Designing a minibinder for an XRE family transcriptional regulator

The target is a DNA-binding XRE family transcriptional regulator from Pedobacter duraquae.

Target sequence: MKIGHVLKHLRLIKGATQDETAAMLNITRTSYSKWENDKVDLTISQATKVAAAYGLKLSFLVSIFETGFIIAPDVLANYIHASKFHDPLRFQRKSPGTH

Starting binder, the first template: MSPLRREILRIFRESQRKIQEIIRIVRGDEELVSKFRAYNRIVENFIDEVLEAPPEELEAWRRVARSALRNVNERLEKVRQ

Predicted structure:
């Protein structure tokens, strides 16, 4: 499964670097770069790990892939915000009285 | 049901109607039909989540609904050319 443009959109929505995203996924930045640039097909296990890291169901990630990417990036960004998507790159979301 | 939640659902249902129209137009292209059916499943999931969403999340869900309808409108225009 080649999902590089989904990976890039998810990363950019979080404002993360490739290094930070690779660390979140417990892989090297070089390996992550290959995934993001469609240099390798991800296994189901790897895709499951990506979905879990972003707090998404694997079925949702597969559905985005199945659209052939006709779903626009801003729809995805808005959904992640609305779903109370837990930020896997941060322990706690900023709010008044907490940092 | 709040007026805002009702508005959001109406927008999502409009997107579904337009997706079905696209499917009808492209019905001879199995790959495109499959892609738009997948989009419809995503919208169905959005509807399910909006039905359960607390009131403080509804403004964010309206942005989802409006951007999805814009995206679907753009796709419909492309297939009608």
């Amino acid at each position: 499964m080649k999902i590089g443009h989904v990976l890039k959109h998810l990363r950019l929505i979080k404002g993360a670097t490739q290094d930070e995203t690779a660390a979140m996924l417990n892989i090297t930045r070089t390996s992550y770069s290959k995934w993001e640039n469609d240099k390798v097909d991800l296994t189901i296990s790897q895709a499951t790990k990506v979905a879990a890291a972003y707090g998404l169901k694997l079925s949702f990630l597969v559905s985005i892939f199945e659209t052939g990417f006709i779903i626009a990036p801003d729809v995805l960004a808005n959904y992640i915000h609305a779903s109370k998507f837990h930020d896997p790159l941060r322990f706690q979301r900023k709010s008044p009285g907490t940092h | 049901m709040s007026p805002l939640r009702r508005e959001i659902l109406r927008i999502f249902r409009e997107s579904q109607r337009k997706i079905q129209e696209i499917i009808r137009i492209v019905r001879g292209d199995e790959e495109l039909v499959s892609k738009f059916r997948a989009y419809n499943r995503i919208v169905e999931n959005f509807i399910d989540e909006v039905l359960e969403a607390p009131p403080e999340e509804l403004e964010a869900w309206r942005r989802v609904a409006r951007s999805a309808l814009r995206n679907v409108n753009e796709r419909l225009e492309k297939v009608r050319q």

All structures and binding effects described here are computed predictions, not experimental measurements.

1. What do Glu57Ala and Arg63Ser, both in binder helix 3, do to the template? Computed binding goes up. Ala57 gives up glutamate's salt bridge to target Lys84 and packs against target Phe85, a nonpolar partner suited to its methyl group. Ser63 keeps the backbone hydrogen bond to target Asn78, so that bond needs no arginine. Neither mutation can be credited alone, and both enter the template.

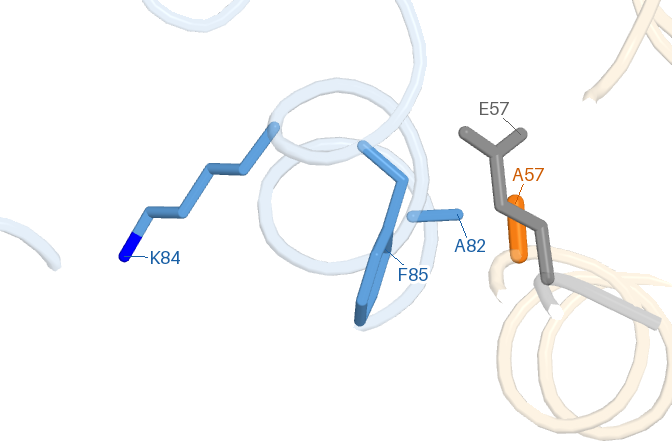
Glu57Ala near target Ala82, Lys84 and Phe85, with the old side chain gray, the new one orange and target residues blue, as in all close-ups. Only one of the repeated predictions is pictured each time, with dashes for its possible hydrogen bonds; a bond that most other predictions lack is treated as absent in the text.

2. How does a candidate with Asn45Gln in helix 2, Pro54Met in a loop and Asn71Glu in helix 3 fare? Predicted binding is essentially unchanged. Gln45 only grazes target Phe60 and Tyr79, and Met54 loosens proline's contact with target Phe85. Asn71 hydrogen-bonded to the backbone of target Ile70 and Ala72; Glu71 keeps the Ala72 bond and adds packing against target Ile71. The template stays.

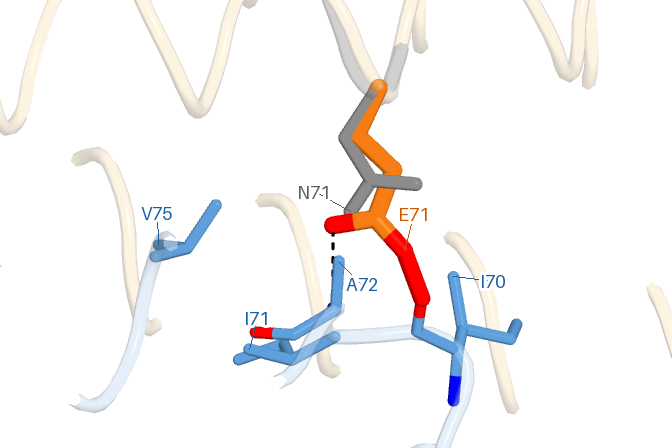
Asn71Glu beside target Ile70, Ile71, Ala72 and Val75.

3. What happens when Pro54Met is paired with Ala68Tyr in helix 3? This candidate is predicted to bind worse and is dropped. Met54 again has only a faint hold on target Phe85, while Tyr68 rests on target Val75 as alanine did. Binder Lys35, Phe36 and Tyr39 all leave target Ile70, though Phe36 finds target Phe69. These shifts do not reveal which mutation is responsible.

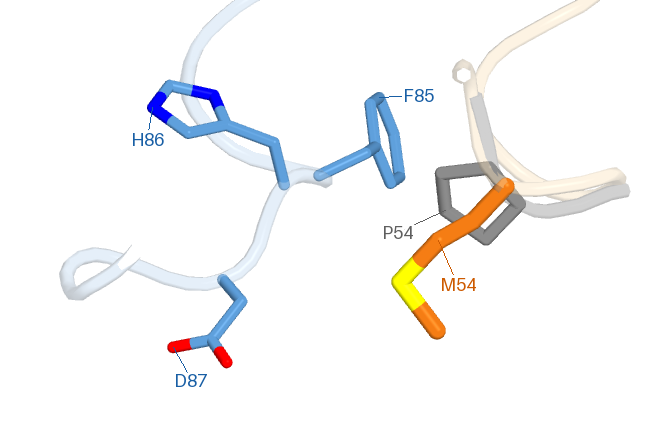
Pro54Met near target Phe85, His86 and Asp87.

4. What is the effect of two leucines in helix 3, Glu56Leu and Asn71Leu? They are predicted to destabilize the complex. Leu56 packs on target Phe85, as glutamate did. Leu71 lies against target Ile71 and Ala72, but its hydrocarbon side chain cannot replace asparagine's hydrogen bonds to that loop's backbone, a plausible cause of the loss. Binder Ala68 also leaves target Val75. Neither mutation is kept.

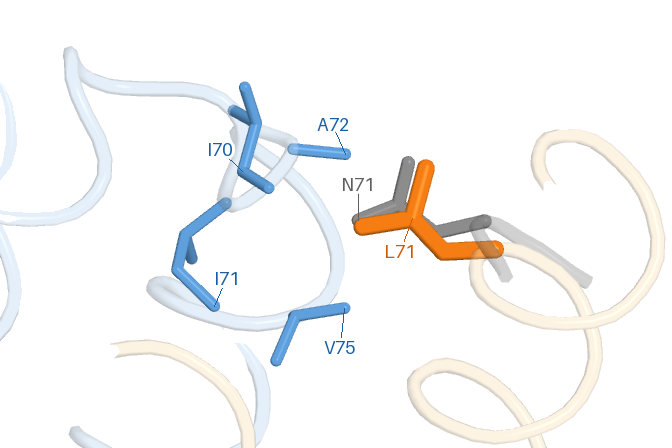
Asn71Leu beside target Ile70, Ile71, Ala72 and Val75.

5. Where do Asn45Gln and Glu52Ala, both in helix 2, leave the design? Computed binding stays about level. Neither asparagine nor glutamine at 45 makes a steady contact here, and position 52 merely brushes target His86 before and after. The interface hardly registers the mutations, and the template is retained.

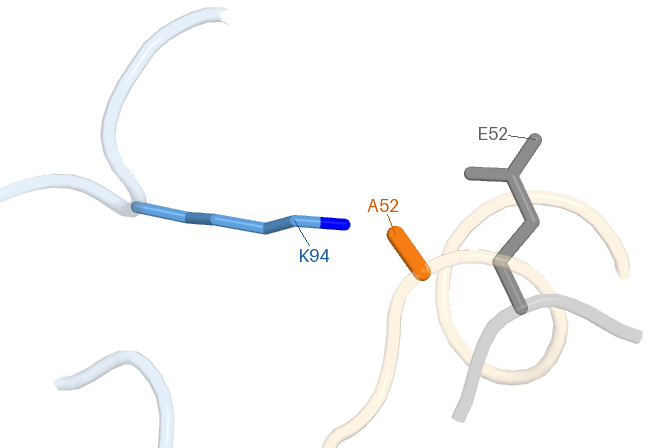
Glu52Ala with target Lys94.

6. What comes of combining Asn45Gln, Ala68Tyr and Asn71Glu? The result is a predicted gain. Gln45, one methylene longer than asparagine, now hydrogen-bonds to target Ser59 and the backbone of Phe60. Tyr68 packs on target Val75, and Glu71 keeps the bond to the target's Ala72 backbone. Binder Lys35 and Phe36 move from target Ile70 to Phe69. Each mutation has appeared earlier in a candidate with no predicted gain, so the benefit seems to depend on the combination. All three join the template.

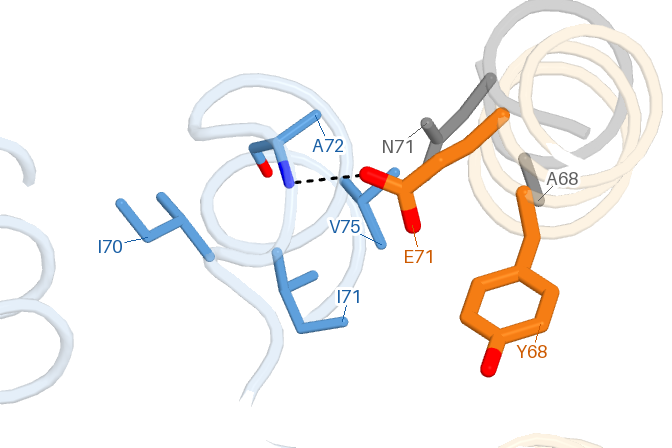
Asn71Glu and Ala68Tyr beside target Ile70, Ile71, Ala72 and Val75.

7. How does the template respond to Ala53Val in the loop, with Glu56Tyr and Val64Ala in helix 3? Predicted binding is sharply reduced, and the candidate is discarded. Val64 had packed against target Asn78 and Tyr79, so alanine may leave a gap, while tyrosine adds bulk where Glu56 met target Phe85. With no reliable bound structure, these remain guesses.

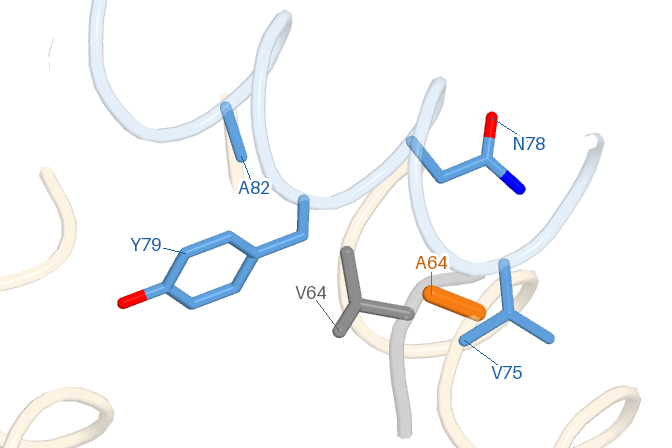
Val64Ala near target Val75, Asn78, Tyr79 and Ala82.

8. What follows from Ala38Gln and Glu52Tyr in helix 2? Computed binding goes down steeply, so the template stands. Ala38 sat against target Glu66 and Thr67, whereas the longer Gln38 keeps only Thr67. Position 52 has no steady partner before or after, and binder Gln45 loses its bond to the target's Phe60 backbone. A small residue at 38 may let the helices sit close, though the contacts only partly explain so large a drop.

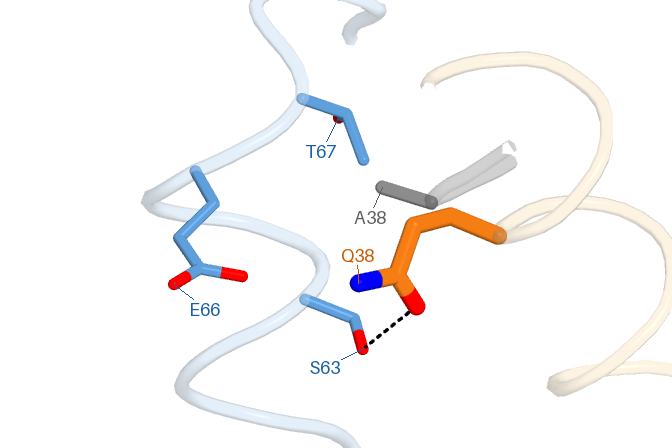
Ala38Gln near target Ser63, Glu66 and Thr67.

9. What about Arg41His and Gln45Phe in helix 2, together with Ser63Glu in helix 3? Predicted binding is reduced. Histidine, shorter than arginine and mostly uncharged, loses the salt bridge to target Glu66 and touches Thr67 instead. Phe45 packs on target Ser59, Phe60 and Tyr79 but cannot make glutamine's hydrogen bonds. Glu63 retains the backbone bond to target Asn78 without serine's packing. The lost polar contacts probably outweigh the new packing, and nothing carries forward.

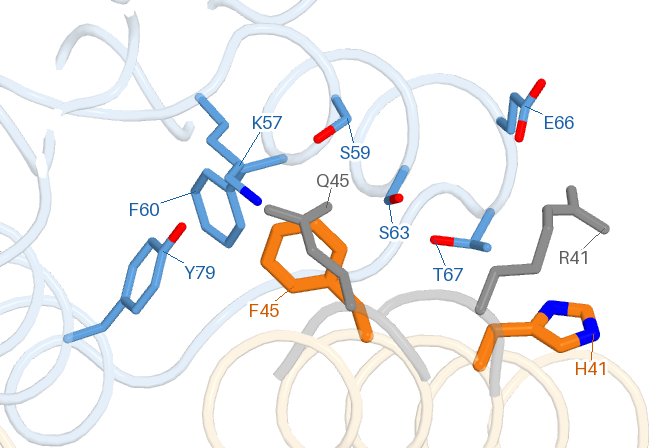
Gln45Phe and Arg41His with target Lys57, Ser59, Phe60, Ser63, Glu66, Thr67 and Tyr79.

10. How do Phe46Leu in helix 2 and Arg75Lys in helix 3 affect the complex? They are predicted to destabilize it greatly and are set aside. Phe46 spanned target Phe60 and Tyr79, but the smaller leucine reaches only Tyr79. Arg75 packed on target Phe69, which lysine scarcely contacts. Both mutations remove a flat group that can lie against an aromatic ring, so either could contribute.

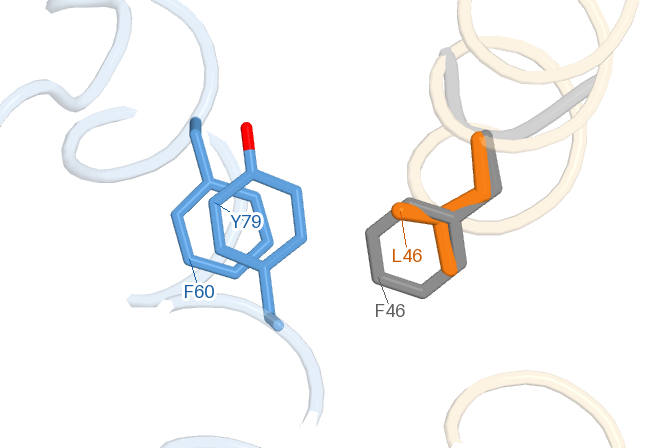
Phe46Leu beside target Phe60 and Tyr79.

11. What does a candidate carrying Tyr39Arg, Phe46Tyr and Glu49Tyr along helix 2 show? It shows a large predicted loss and is not adopted. Arginine puts a charge where Tyr39 packed on target Thr67, Phe69 and Ile71. Tyr46 adds a hydroxyl near target Phe60 and Tyr79, and Tyr49 replaces the glutamate that hydrogen-bonded to Tyr79. The model cannot place this binder with confidence, so the new contacts are unknown.

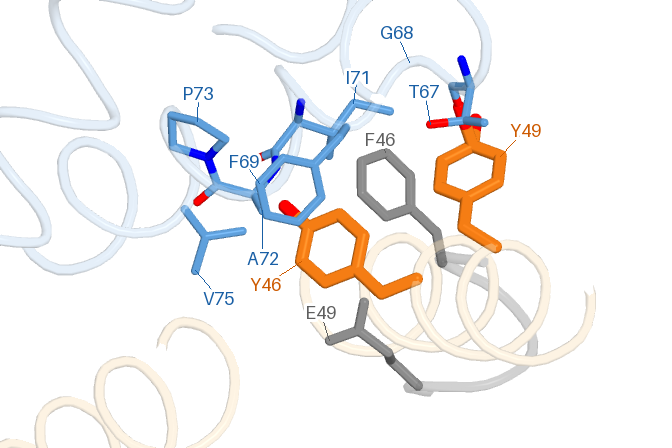
Phe46Tyr and Glu49Tyr with target Thr67, Gly68, Phe69, Ile71, Ala72, Pro73 and Val75.

12. How does the design take Tyr39Ser, Pro54Trp and Ser63His? It is predicted to bind far worse, and the template remains. Serine is probably too small to cover target Phe69 and Ile71 as Tyr39 did. Tryptophan and histidine add rings where Pro54 grazed target Phe85 and binder Ser63 met target Asn78. No dependable arrangement of the complex emerges to separate these effects.

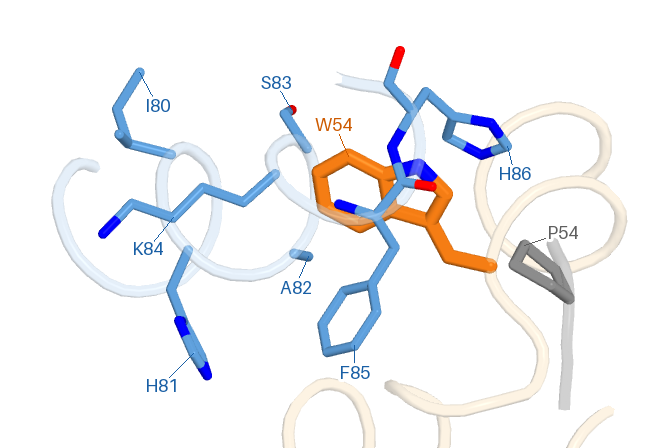
Pro54Trp, with the candidate laid onto the template's pose, near target Ile80, His81, Ala82, Ser83, Lys84, Phe85 and His86.

13. What results from Gln45Lys, with Ala60Glu and Val64Ile in helix 3? Computed binding falls a long way, and none is kept. Lysine replaces the amide that bonded to target Ser59 and Phe60. Glutamate brings length and charge where Ala60 fitted against target His81 and Ala82, and isoleucine enlarges the residue facing target Asn78 and Tyr79. Crowding is plausible, but the binder's position is too uncertain to tell.

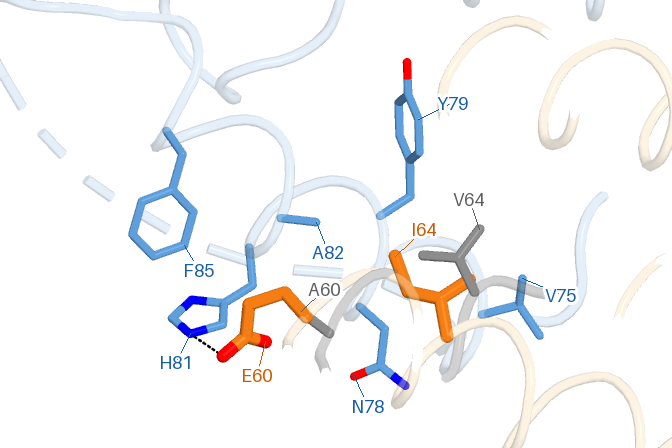
Ala60Glu and Val64Ile near target Val75, Asn78, Tyr79, His81, Ala82 and Phe85.

14. What is the outcome of Gln45Glu alongside Ala57Asp and Trp61Leu in helix 3? The predicted loss is severe, leaving the template in place. Glutamate has glutamine's shape but cannot ordinarily donate a hydrogen bond. Aspartate puts a charge where Ala57 met target Phe85, and leucine offers less surface than Trp61 laid on target Tyr79 and Ala82. Any of these might matter, as no trustworthy pose is found.

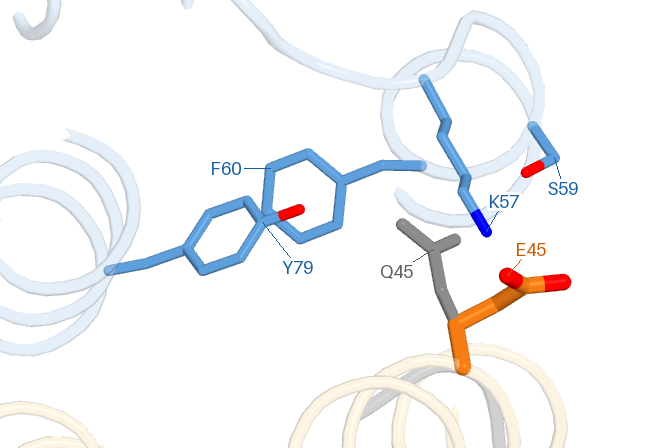
Gln45Glu, with the candidate laid onto the template's pose, near target Lys57, Ser59, Phe60 and Tyr79.

15. How do Tyr39Ile, Gln45Phe and Arg75Ala work together? Predicted binding is greatly reduced. Ile39 keeps target Thr67 but loses Phe69 and Ile71, and Ala75, Lys35 and Phe36 of the binder also let go of Phe69. Phe45 trades hydrogen bonds for packing on target Lys57, Phe60 and Tyr79. A new salt bridge from binder Glu49 to target Lys57 apparently cannot compensate, and the candidate is dropped.

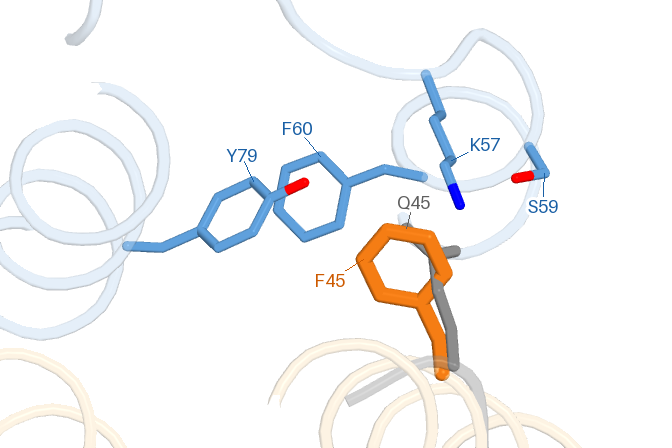
Gln45Phe beside target Lys57, Ser59, Phe60 and Tyr79.

16. What happens with Ile42Val in helix 2 and the reversion Glu71Asn? The candidate is predicted to bind much worse and is not kept. Ile42 nestled among target Phe60, Ser63 and Ile64; valine, one carbon smaller, contacts target Phe69 instead. Asn71 bonds to target Asp74 rather than the Ala72 backbone, and binder Lys35 and Phe36 leave Phe69. Since asparagine served at 71 in earlier templates, a shifted fit around Val42 is a reasonable suspect, though unproven.

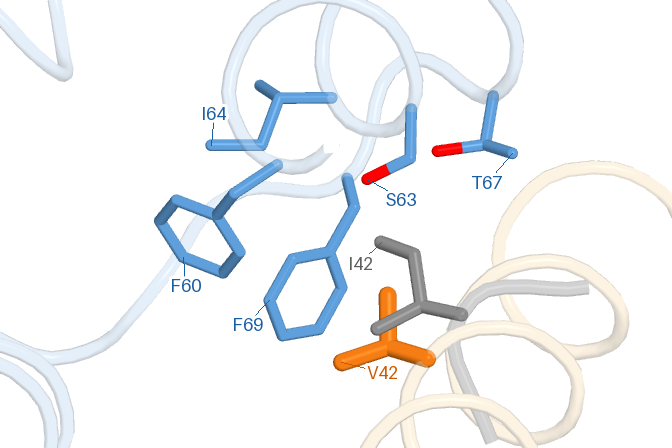
Ile42Val with target Phe60, Ser63, Ile64, Thr67 and Phe69.

The best design is candidate 6, carrying Asn45Gln, Glu57Ala, Arg63Ser, Ala68Tyr and Asn71Glu. It has a confidently modelled interface and is predicted to bind far better than the starting binder.

Final sequence: MSPLRREILRIFRESQRKIQEIIRIVRGDEELVSKFRAYNRIVEQFIDEVLEAPPEALEAWRSVARSYLREVNERLEKVRQ

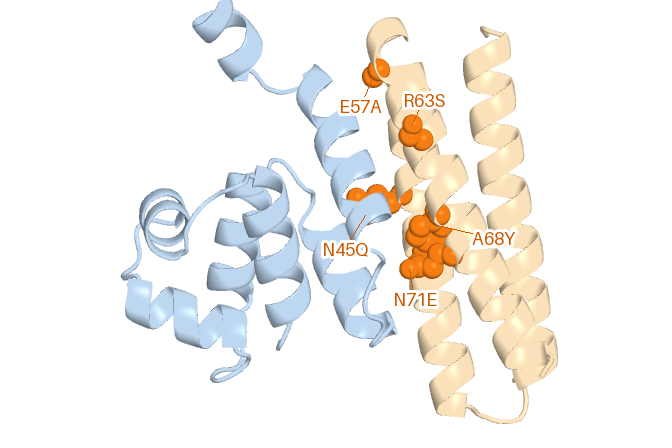
The whole final complex, with the target pale blue, the binder pale orange and side chains that differ from the start as orange spheres.

For this target, the predictions favor hydrophobic and aromatic packing from binder helices 2 and 3, though every candidate changes several residues and single-position preferences are inferences. Binder Ile42 and Phe46 cover target Phe60, while Phe46, Trp61 and Val64 surround target Tyr79. Binder Phe36, Tyr39 and Arg75 hold the target's loop at Phe69, and Tyr68 rests on target Val75. Small residues appear to suit binder positions 38, 57, 60 and 63.

The favored polar contacts are binder Gln45 to target Ser59 and the Phe60 backbone, Glu49 to target Tyr79, and Ser67 to target Asn78. Binder position 71 seems to need a side chain that bonds to the target's Ala72 backbone, and Arg41 and Arg70 pair with target Glu66 and Asp74, respectively.

The predictions argue against shrinking the packing residues at binder positions 39, 42, 46, 61, 64 and 75, enlarging the alanines at 38 and 60, placing a charged or aromatic residue at 45, and trading the hydrogen bond at 71 for hydrophobic contact.